Building an antibody interface against a YjgF-like protein

Our target today is a YjgF-like protein, and the chain we work with may be just one domain of it. The wider family, also called RidA, is best known for enzymes that clear reactive enamine and imine intermediates. The binder is an antibody Fv, a heavy and a light variable domain. Every structure and every binding outcome I describe is computed from modelled interfaces, and none is measured.

The target sequence is: MSLAPVHTADAPAAVGPYSQAIKTDSLVFLSGCIPLVPATMKVIEGGIEEQTEQAFRNFQAVLKESGCQLTDVAKTTVFLQSLGDFAAVNAIYSRVFGDHKPARSCVEVAKLPLGVLFEIEGIAVLPKKA

The starting antibody is: VH: QVQLKESGPGLVAPSQSLSITCTVSGFSLTNYVVNWVRQPPGKGLEWLGMIRSDGDTYYNSALKSRLSISKDNSKSQVFLKMNSLHTDDTARYYCARNRLTTMAYWGQGTTLTVSS VL: DIQMTQSPASLSASVGETVTITCRASGNIRDYLAWYQQKQGKSPQLLVYYADELADGVPSRFSGSGSGTQYSLKINSLQPEDFGSYYCQHHYSPPFTFGGGTKLEIK

Structure prediction before any mutation:
Amino acid sequence: MSLAPVHTADAPAAVGPYSQAIKTDSLVFLSGCIPLVPATMKVIEGGIEEQTEQAFRNFQAVLKESGCQLTDVAKTTVFLQSLGDFAAVNAIYSRVFGDHKPARSCVEVAKLPLGVLFEIEGIAVLPKKA
Amino acid sequence: QVQLKESGPGLVAPSQSLSITCTVSGFSLTNYVVNWVRQPPGKGLEWLGMIRSDGDTYYNSALKSRLSISKDNSKSQVFLKMNSLHTDDTARYYCARNRLTTMAYWGQGTTLTVSS
Amino acid sequence: DIQMTQSPASLSASVGETVTITCRASGNIRDYLAWYQQKQGKSPQLLVYYADELADGVPSRFSGSGSGTQYSLKINSLQPEDFGSYYCQHHYSPPFTFGGGTKLEIK
């Protein structure tokens, strides 16, 4: 078994000692996605709703490059600056995943990178080839 | 509810300076980008520039030497200034707020006529 | 700077027809392409962002597509309220230039 890094320009570049995702033979481990705009590497302007939308856009871009769809996501971990934002985040999360319901943890943290309000990481299962 | 409203002098002589104010409500200028766009009569839209939440400004390259965008966060106002006006600057001027890097909310615009 | 070339400049069509407007970018904008509708005497309104995402309240007869440097707006089954002007704009990185516009007129 070997580990394959994933990279796409459609998500924020990895600017440190990590990959956007790592693929194994059966699983994809996605790094935490924060609300950076890939073209500028700046935090998207706006509040929790805009930040959640952008972080999900980044997450989906890495999923796509990994050969996965949203329905392949088995586990998410959601990090919030404030659990007071949970309802707004949950509305977007539900729209993004639709009828698919990954296992999920959601926690409040002391601080997120660059002072962002939202971060999401995940684990996906690679679809079997036909 | 997000609202933007432009106000300006209406008529200005050539070689003078323009100052247009965009007054916003329903959001904080410390959190959102505001853009300026103009449209000459019967012509297309031209992006003029923007001011980011942190105050950084970006301008249309062809007009950069004549433009200045600033804001007063406490008054919820964004200002467009343009120097050395000539008749080609006659247009409707809009301010618009970003959502997801696109201009989702627009003011009604204000008309500037540059004429002697 | 990235320049946007929009075509056609004008288009005549009948209610019920399907039309397509195109927009070409001078560099790769990675799907950061927006479409705006402007009815005469009104402010522009956002229709599409990220190439194919419909803005809230936009009818499903509008659709965006494309990638890289080539993008299109398609309007199926034209309605009387769809006549007006259409503009593309990239939202990749400043400056955020517009296309030249397309005036859609009733035949």

Residues are numbered sequentially along each chain, so these are not standard antibody numbers.

The site on the target combines loops and a helix. The loops contribute Ala9 and Asp10, then a stretch from Val37 to Gly47. The helix contributes Glu49, Glu50, Glu53, Gln54 and Arg57. It is a strongly charged surface, mostly acidic, with Lys42 and Arg57 as the basic exceptions.

In the starting model, the heavy chain covers the acidic part. Its Arg52 forms a salt bridge with target Glu45, Arg97 does the same with target Glu50, and Asp56 pairs with target Lys42. The light chain sits to the side, with Arg30 on target Asp10, Tyr50 on target Gln54 and Arg57, and Tyr92 against target Ala39. Each trial changes three residues in the working design, which is the best version so far.

Trial 1 takes heavy Val33Leu in CDR-H1, heavy Ser53Arg in CDR-H2 and light Glu53Asp in CDR-L2. Our calculations indicate that this trio favors complex formation with the target. Heavy Val33 packs on target Glu45 and bonds to it through its backbone; Leu33 keeps only the packing. Heavy Ser53 bonds to Glu45 through both backbone and side chain, while Arg53 keeps the backbone bond and packs on target Val43 and Glu45. Light Glu53 only grazes target Arg57, and Asp53 loses even that. Nearby, heavy Asn98 gains a side-chain bond to the Glu45 backbone. The larger arginine may help by covering more surface, but the three changes arrive together. All three carry forward.

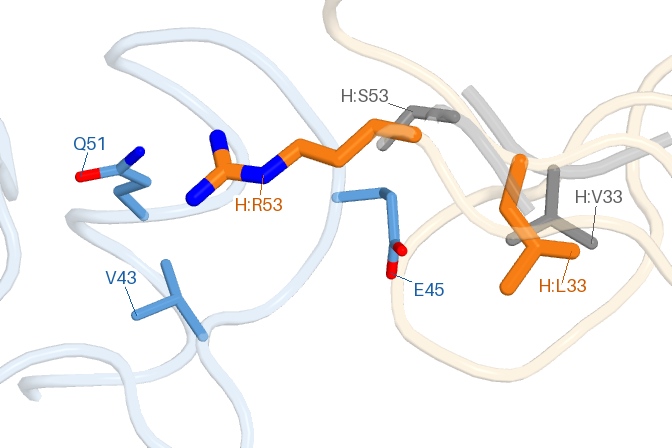
Heavy Ser53Arg and Val33Leu near target Val43, Glu45 and Gln51, with the old side chains in gray, the new ones in orange and the target's residues in blue. Each close-up shows one of several predicted models, with close polar atoms joined by dashes; the text goes by what most predictions agree on, which may be fewer bonds.

Trial 2 stays on the light chain, with Asp31Lys in CDR-L1 and Ser93Thr and Phe96Trp in CDR-L3. After these replacements, the binder is predicted to bind more loosely. Yet positions 31 and 96 have no steady target contact before or after, and position 93 merely brushes target Ala39, losing a light touch on Thr40. The visible losses are on the heavy chain, where Arg52 no longer packs on target Glu45 and Asn98 gives up its bond there. The contacts do not tell us how the light-chain changes would cause that. The working design stays as it is.

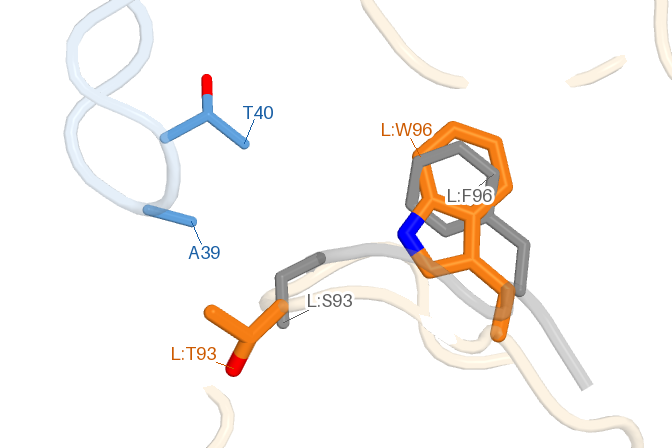
Light Ser93Thr and Phe96Trp, shown with target Ala39 and Thr40.

Trial 3 combines heavy Asn98Leu in CDR-H3 with light Tyr32Leu in CDR-L1 and light Tyr50Glu in CDR-L2. This variant is predicted to bind the target far less avidly than the working design. The model no longer settles on a trustworthy interface, so only the old contacts can guide us. Asn98 bonds through its side chain to the backbone of target Glu45, light Tyr50 packs on target Arg57, and light Tyr32 lies loosely near Pro38, Gln54 and Arg57. Leucine has no polar side chain to replace the asparagine's bond, which may be part of the loss. The working design is unchanged.

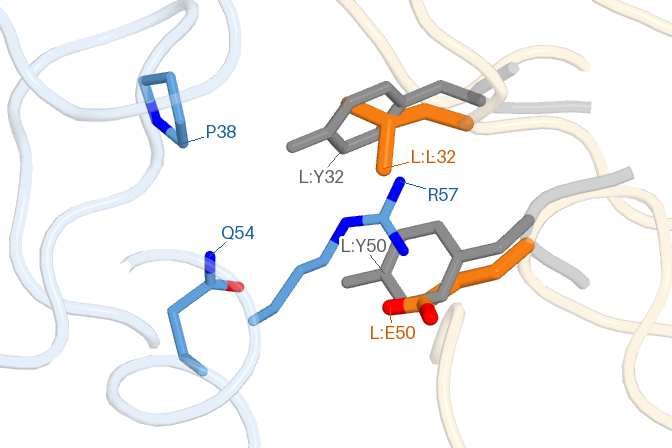
Light Tyr32Leu and Tyr50Glu laid onto the earlier design's pose, with target Pro38, Gln54 and Arg57.

Trial 4 makes heavy Leu100Ile and Thr101Ile in CDR-H3, plus light Arg30Glu in CDR-L1. If the binder is given these replacements, it is expected to bind the target far worse. Before the change, Leu100 packs on target Glu50, Thr101 packs on target Val37, and light Arg30 packs on Ala9 while pairing with Asp10. The new interface cannot be read with confidence. A plausible contributor is light Glu30, which would put a negative charge where a positive one had met the target's aspartate. Nothing carries forward.

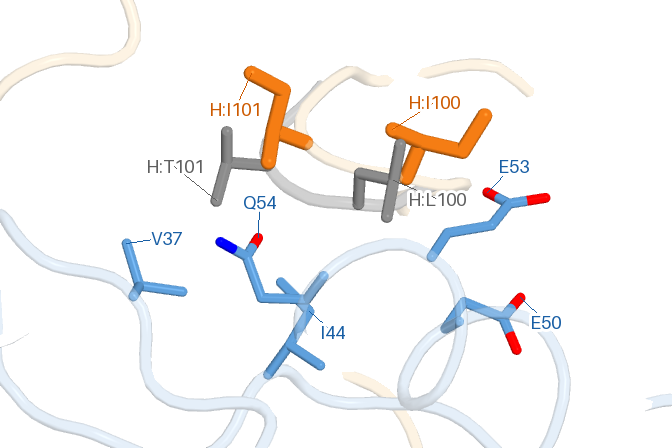
Heavy Leu100Ile and Thr101Ile laid onto the earlier design's pose, with target Val37, Ile44, Glu50, Glu53 and Gln54.

Trial 5 brings heavy Arg52Lys in CDR-H2, heavy Arg99Tyr in CDR-H3 and light Tyr50Leu. This one is a drop, predicted to bind the target much worse. In the working design, Arg52 pairs with target Glu45 despite sitting close to the like-charged Lys42, Arg99 pairs with target Glu53, and light Tyr50 packs on Arg57. Again no reliable new interface emerges. Tyrosine at 99 carries no positive charge for Glu53, which may hurt, though the other two changes could matter as much. We keep the working design.

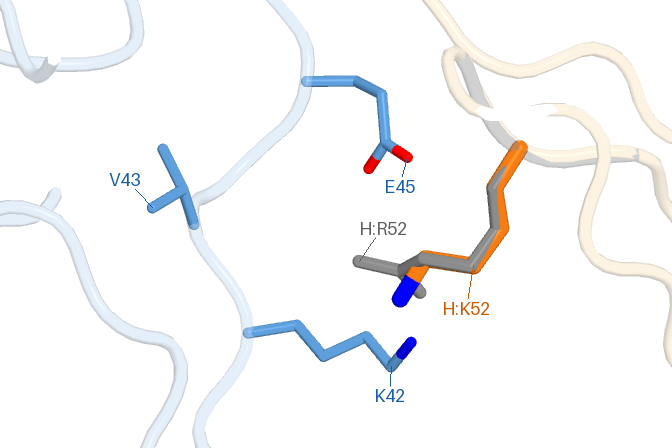
Heavy Arg52Lys laid onto the earlier design's pose, with target Lys42, Val43 and Glu45.

Trial 6 pairs heavy Asn31Lys and Arg52Tyr with light Tyr50Ile. Together they are predicted to diminish affinity sharply. Here the modelled contacts can be read. Lys31 keeps the backbone-to-backbone bond with target Gly46, and light Ile50 still packs on Arg57. Tyr52, however, packs only on target Lys42, and the salt bridge to Glu45 is gone. A neutral tyrosine cannot replace that charge pairing, a likely part of the cost. Neighboring Arg53 and Asn98 also shift their contacts around Glu45. The working design stands.

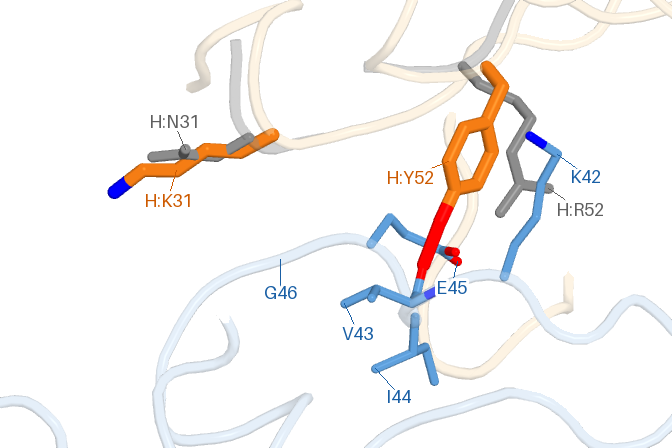
Heavy Arg52Tyr and Asn31Lys, with target Lys42, Val43, Ile44, Glu45 and Gly46.

Trial 7 is all heavy chain: Leu33Val, Asp54Asn and Leu100Val. Our calculations indicate that these replacements strongly disfavor complex formation with the target. Beforehand, Leu33 packs on target Glu45, Leu100 packs on target Glu50, and Asp54 comes only loosely near Lys42. Afterward the model offers no dependable placement. Valine is smaller than leucine, so position 100 may lose useful nonpolar surface, but the trial does not separate the three. The working design remains.

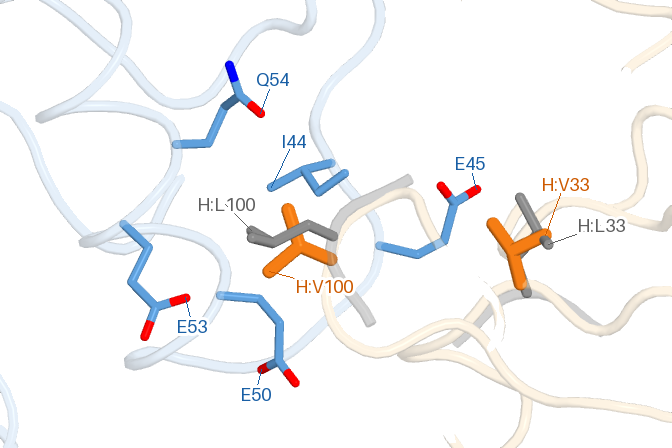
Heavy Leu100Val and Leu33Val laid onto the earlier design's pose, with target Ile44, Glu45, Glu50, Glu53 and Gln54.

Trial 8 changes heavy Asn31Arg and Tyr32His in CDR-H1 and heavy Asp56Gln in CDR-H2. After these replacements, the binder is expected to bind much more loosely. Arg31 preserves the backbone bond to target Gly46. His32 still packs on Gly46 but loses the tyrosine's contacts with Glu50 and Gly47. Gln56 keeps only a faint touch on target Lys42, where Asp56 had a salt bridge. Glutamine is uncharged, so the lost pairing may explain some of the drop. The changes are set aside.

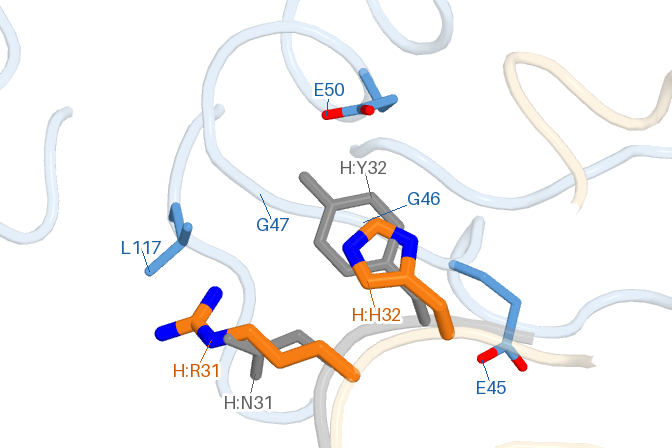
Heavy Tyr32His and Asn31Arg, with target Glu45, Gly46, Gly47, Glu50 and Leu117.

Trial 9 tries heavy Tyr58Arg in CDR-H2, heavy Asn98Tyr in CDR-H3 and light Arg30Thr. This variant is predicted to bind the target far less avidly than the working design. Tyr58 has only a light contact with target Lys42, Asn98 bonds to the Glu45 backbone, and light Arg30 holds Asp10. The replacement contacts are too uncertain to describe. Threonine is uncharged and cannot keep the salt bridge to Asp10, one possible reason among three changes. The working design holds.

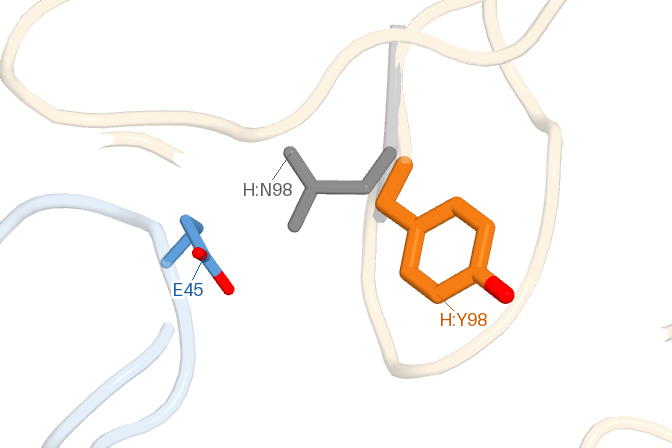
Heavy Asn98Tyr laid onto the earlier design's pose, with target Glu45.

Trial 10 makes heavy Tyr58Gln, heavy Thr101Ala and light Arg30Asp. If the binder is given this set, it is expected to bind the target far worse. The contacts at stake are Tyr58 lightly on target Lys42, Thr101 packed on Val37, and light Arg30 on Ala9 and Asp10. The model does not place the new side chains reliably. Aspartate at light 30 would set like charge against the target's Asp10, a reasonable suspect. We return to the same working design.

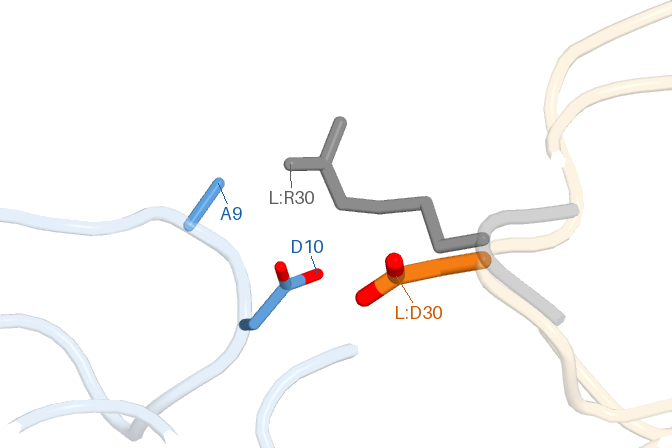
Light Arg30Asp laid onto the earlier design's pose, with target Ala9 and Asp10.

Trial 11 combines heavy Arg53Asp, heavy Arg97Tyr and light Tyr50Leu. The calculations call it a drop, with much worse binding to the target predicted. Arg53 packs on target Val43 and Glu45, with a backbone bond to Glu45; Arg97 pairs with target Glu50; light Tyr50 packs on Arg57. No convincing new interface appears. An aspartate at 53 would bring negative charge toward the acidic Glu45, which may contribute. None of the three is kept.

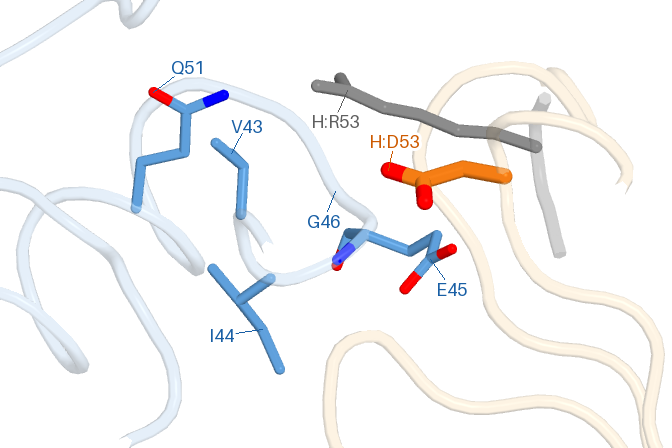
Heavy Arg53Asp laid onto the earlier design's pose, with target Val43, Ile44, Glu45, Gly46 and Gln51.

Trial 12 takes heavy Leu33Phe, light Arg30His and light Tyr92Gln, the last in CDR-L3. The combination is predicted to diminish affinity severely. The old side chains pack on target Glu45, hold Asp10 and pack on Ala39, respectively, and the new contacts cannot be trusted. Glutamine lacks tyrosine's aromatic ring, so packing on Ala39 may suffer, but we cannot assign shares of the loss. The working design is untouched.

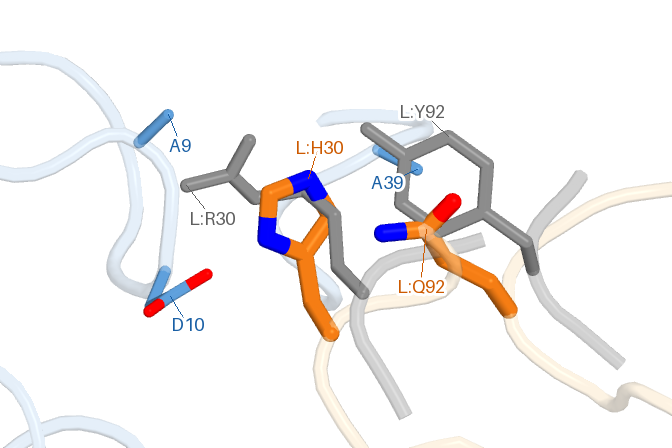
Light Arg30His and Tyr92Gln, with target Ala9, Asp10 and Ala39.

Trial 13 offers heavy Leu33Thr, heavy Arg99Gln and light Tyr32Gln. Our calculations indicate that they strongly disfavor complex formation with the target. Leu33 had packed on target Glu45, Arg99 had paired with Glu53, and light Tyr32 had rested loosely by Pro38, Gln54 and Arg57. The model again gives no firm replacement contacts. Neutral glutamine cannot form the salt bridge to Glu53, a likely weakness here. The working design continues.

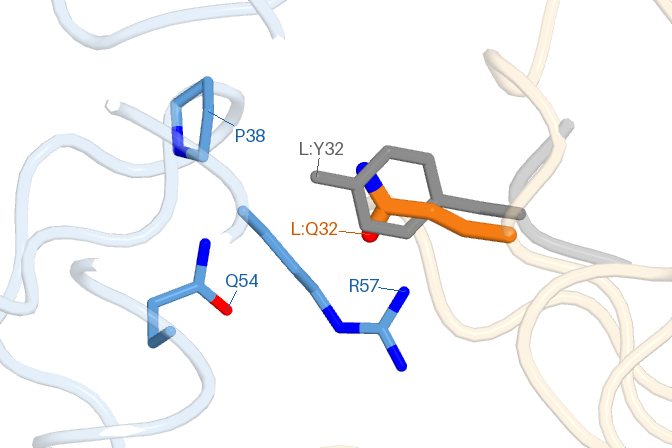
Light Tyr32Gln, with target Pro38, Gln54 and Arg57.

Trial 14 makes heavy Leu33Ser, heavy Arg53Ser and light Phe96Trp. After these replacements, the binder is predicted to bind more tightly. Ser33 now bonds to target Glu45 through both backbone and side chain. Ser53, the residue the starting antibody had, does the same and packs there too. Trp96 has no steady contact. There are costs: Arg97 loses its salt bridge to Glu50, and Asn98 its bond to the Glu45 backbone. Two small polar side chains bonding to the glutamate may outweigh them. All three replacements join the working design.

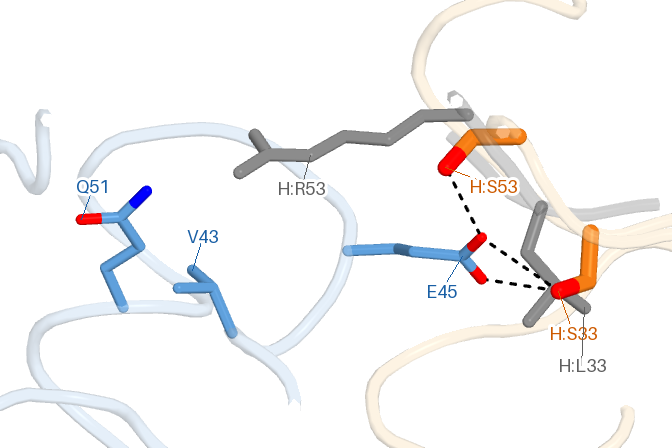
Heavy Arg53Ser and Leu33Ser, with target Val43, Glu45 and Gln51.

Trial 15 brings heavy Tyr58Asp, light Tyr50His and light Ser93Asn. This variant is predicted to bind the target less avidly than the working design. In that design, Tyr58 has a hydrogen bond to target Lys42, and Asp58 has no steady contact. Light His50 bonds to and packs on Arg57 but loses the tyrosine's bond to Gln54. Asn93 only skims Ala39 and Thr40. Aspartate has the right charge for Lys42 but is much shorter than tyrosine, so it may not reach. The working design is retained.

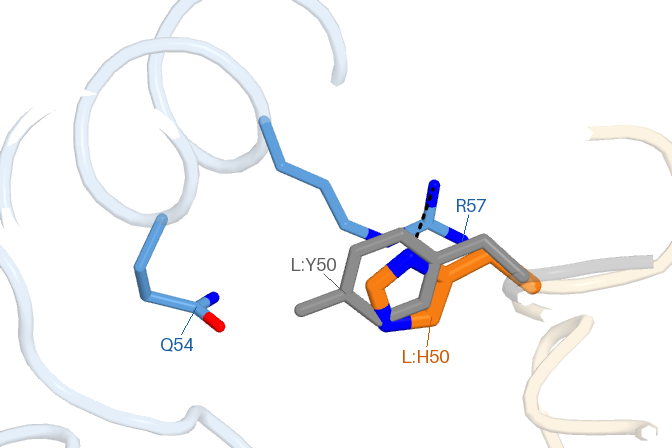
Light Tyr50His, with target Gln54 and Arg57.

Trial 16 sets heavy Asn98Glu and Thr102Val in CDR-H3 beside light Asp31Lys. If the binder is given these, it is expected to bind the target better. The contacts do not explain why. Asn98 had a hydrogen bond to target Glu45, whereas Glu98 places like charge close by. Val102 touches nothing steadily, just as Thr102 did. Light Lys31 loses a faint touch on Arg57, and light Tyr50 loses its bond to Gln54. All three replacements carry forward, with the cause left open.

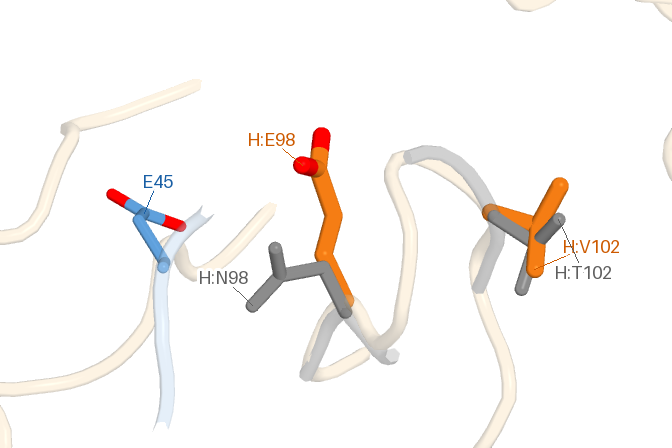
Heavy Asn98Glu and Thr102Val, with target Glu45.

The trials stop there, and the design from trial 16 is the best overall, predicted to bind far better than the starting antibody. It differs by heavy Val33Ser, Asn98Glu and Thr102Val, and by light Asp31Lys, Glu53Asp and Phe96Trp.

The final antibody is: VH: QVQLKESGPGLVAPSQSLSITCTVSGFSLTNYSVNWVRQPPGKGLEWLGMIRSDGDTYYNSALKSRLSISKDNSKSQVFLKMNSLHTDDTARYYCARERLTVMAYWGQGTTLTVSS VL: DIQMTQSPASLSASVGETVTITCRASGNIRKYLAWYQQKQGKSPQLLVYYADDLADGVPSRFSGSGSGTQYSLKINSLQPEDFGSYYCQHHYSPPWTFGGGTKLEIK

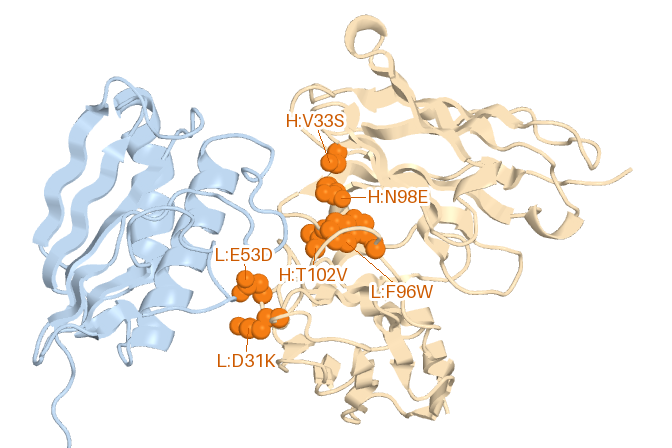
The whole final complex, with the target in pale blue, the binder in pale orange and the side chains that differ from the start as orange spheres.

So what does this target want from a binder? The predictions favor a heavy chain that meets Glu45 with serine at 33 and 53, and with arginine at 52. Threonine at 33, also small and polar, came in a much weaker combination, so the preference there may be narrow. Both lysine and tyrosine at 52 appear in much weaker combinations. Around Lys42, the predictions favor aspartate at 56 and tyrosine at 58. In CDR-H3, arginine at 99 suits the acidic helix, pairing with Glu50 and Glu53 in the final model, and leucine at 100 adds packing. Isoleucine and valine at 100 both came with large predicted losses.

On the light chain, the predictions favor arginine at 30, facing Asp10: glutamate, threonine, aspartate and histidine there all sit in much weaker variants. They also favor tyrosine at 50, against Arg57, and at 92, against Ala39.

What to avoid, then, is giving up the arginines that pair with the acidic residues, or placing negative charge beside Asp10. Like charge is not an absolute veto, though, since Glu98 sits near Glu45 in the best design. Two replacements also warn against quick blame: light Asp31Lys and Phe96Trp appear in both a weaker trial and a stronger one. Because every trial changes three residues at once, these remain preferences to test singly, not settled rules.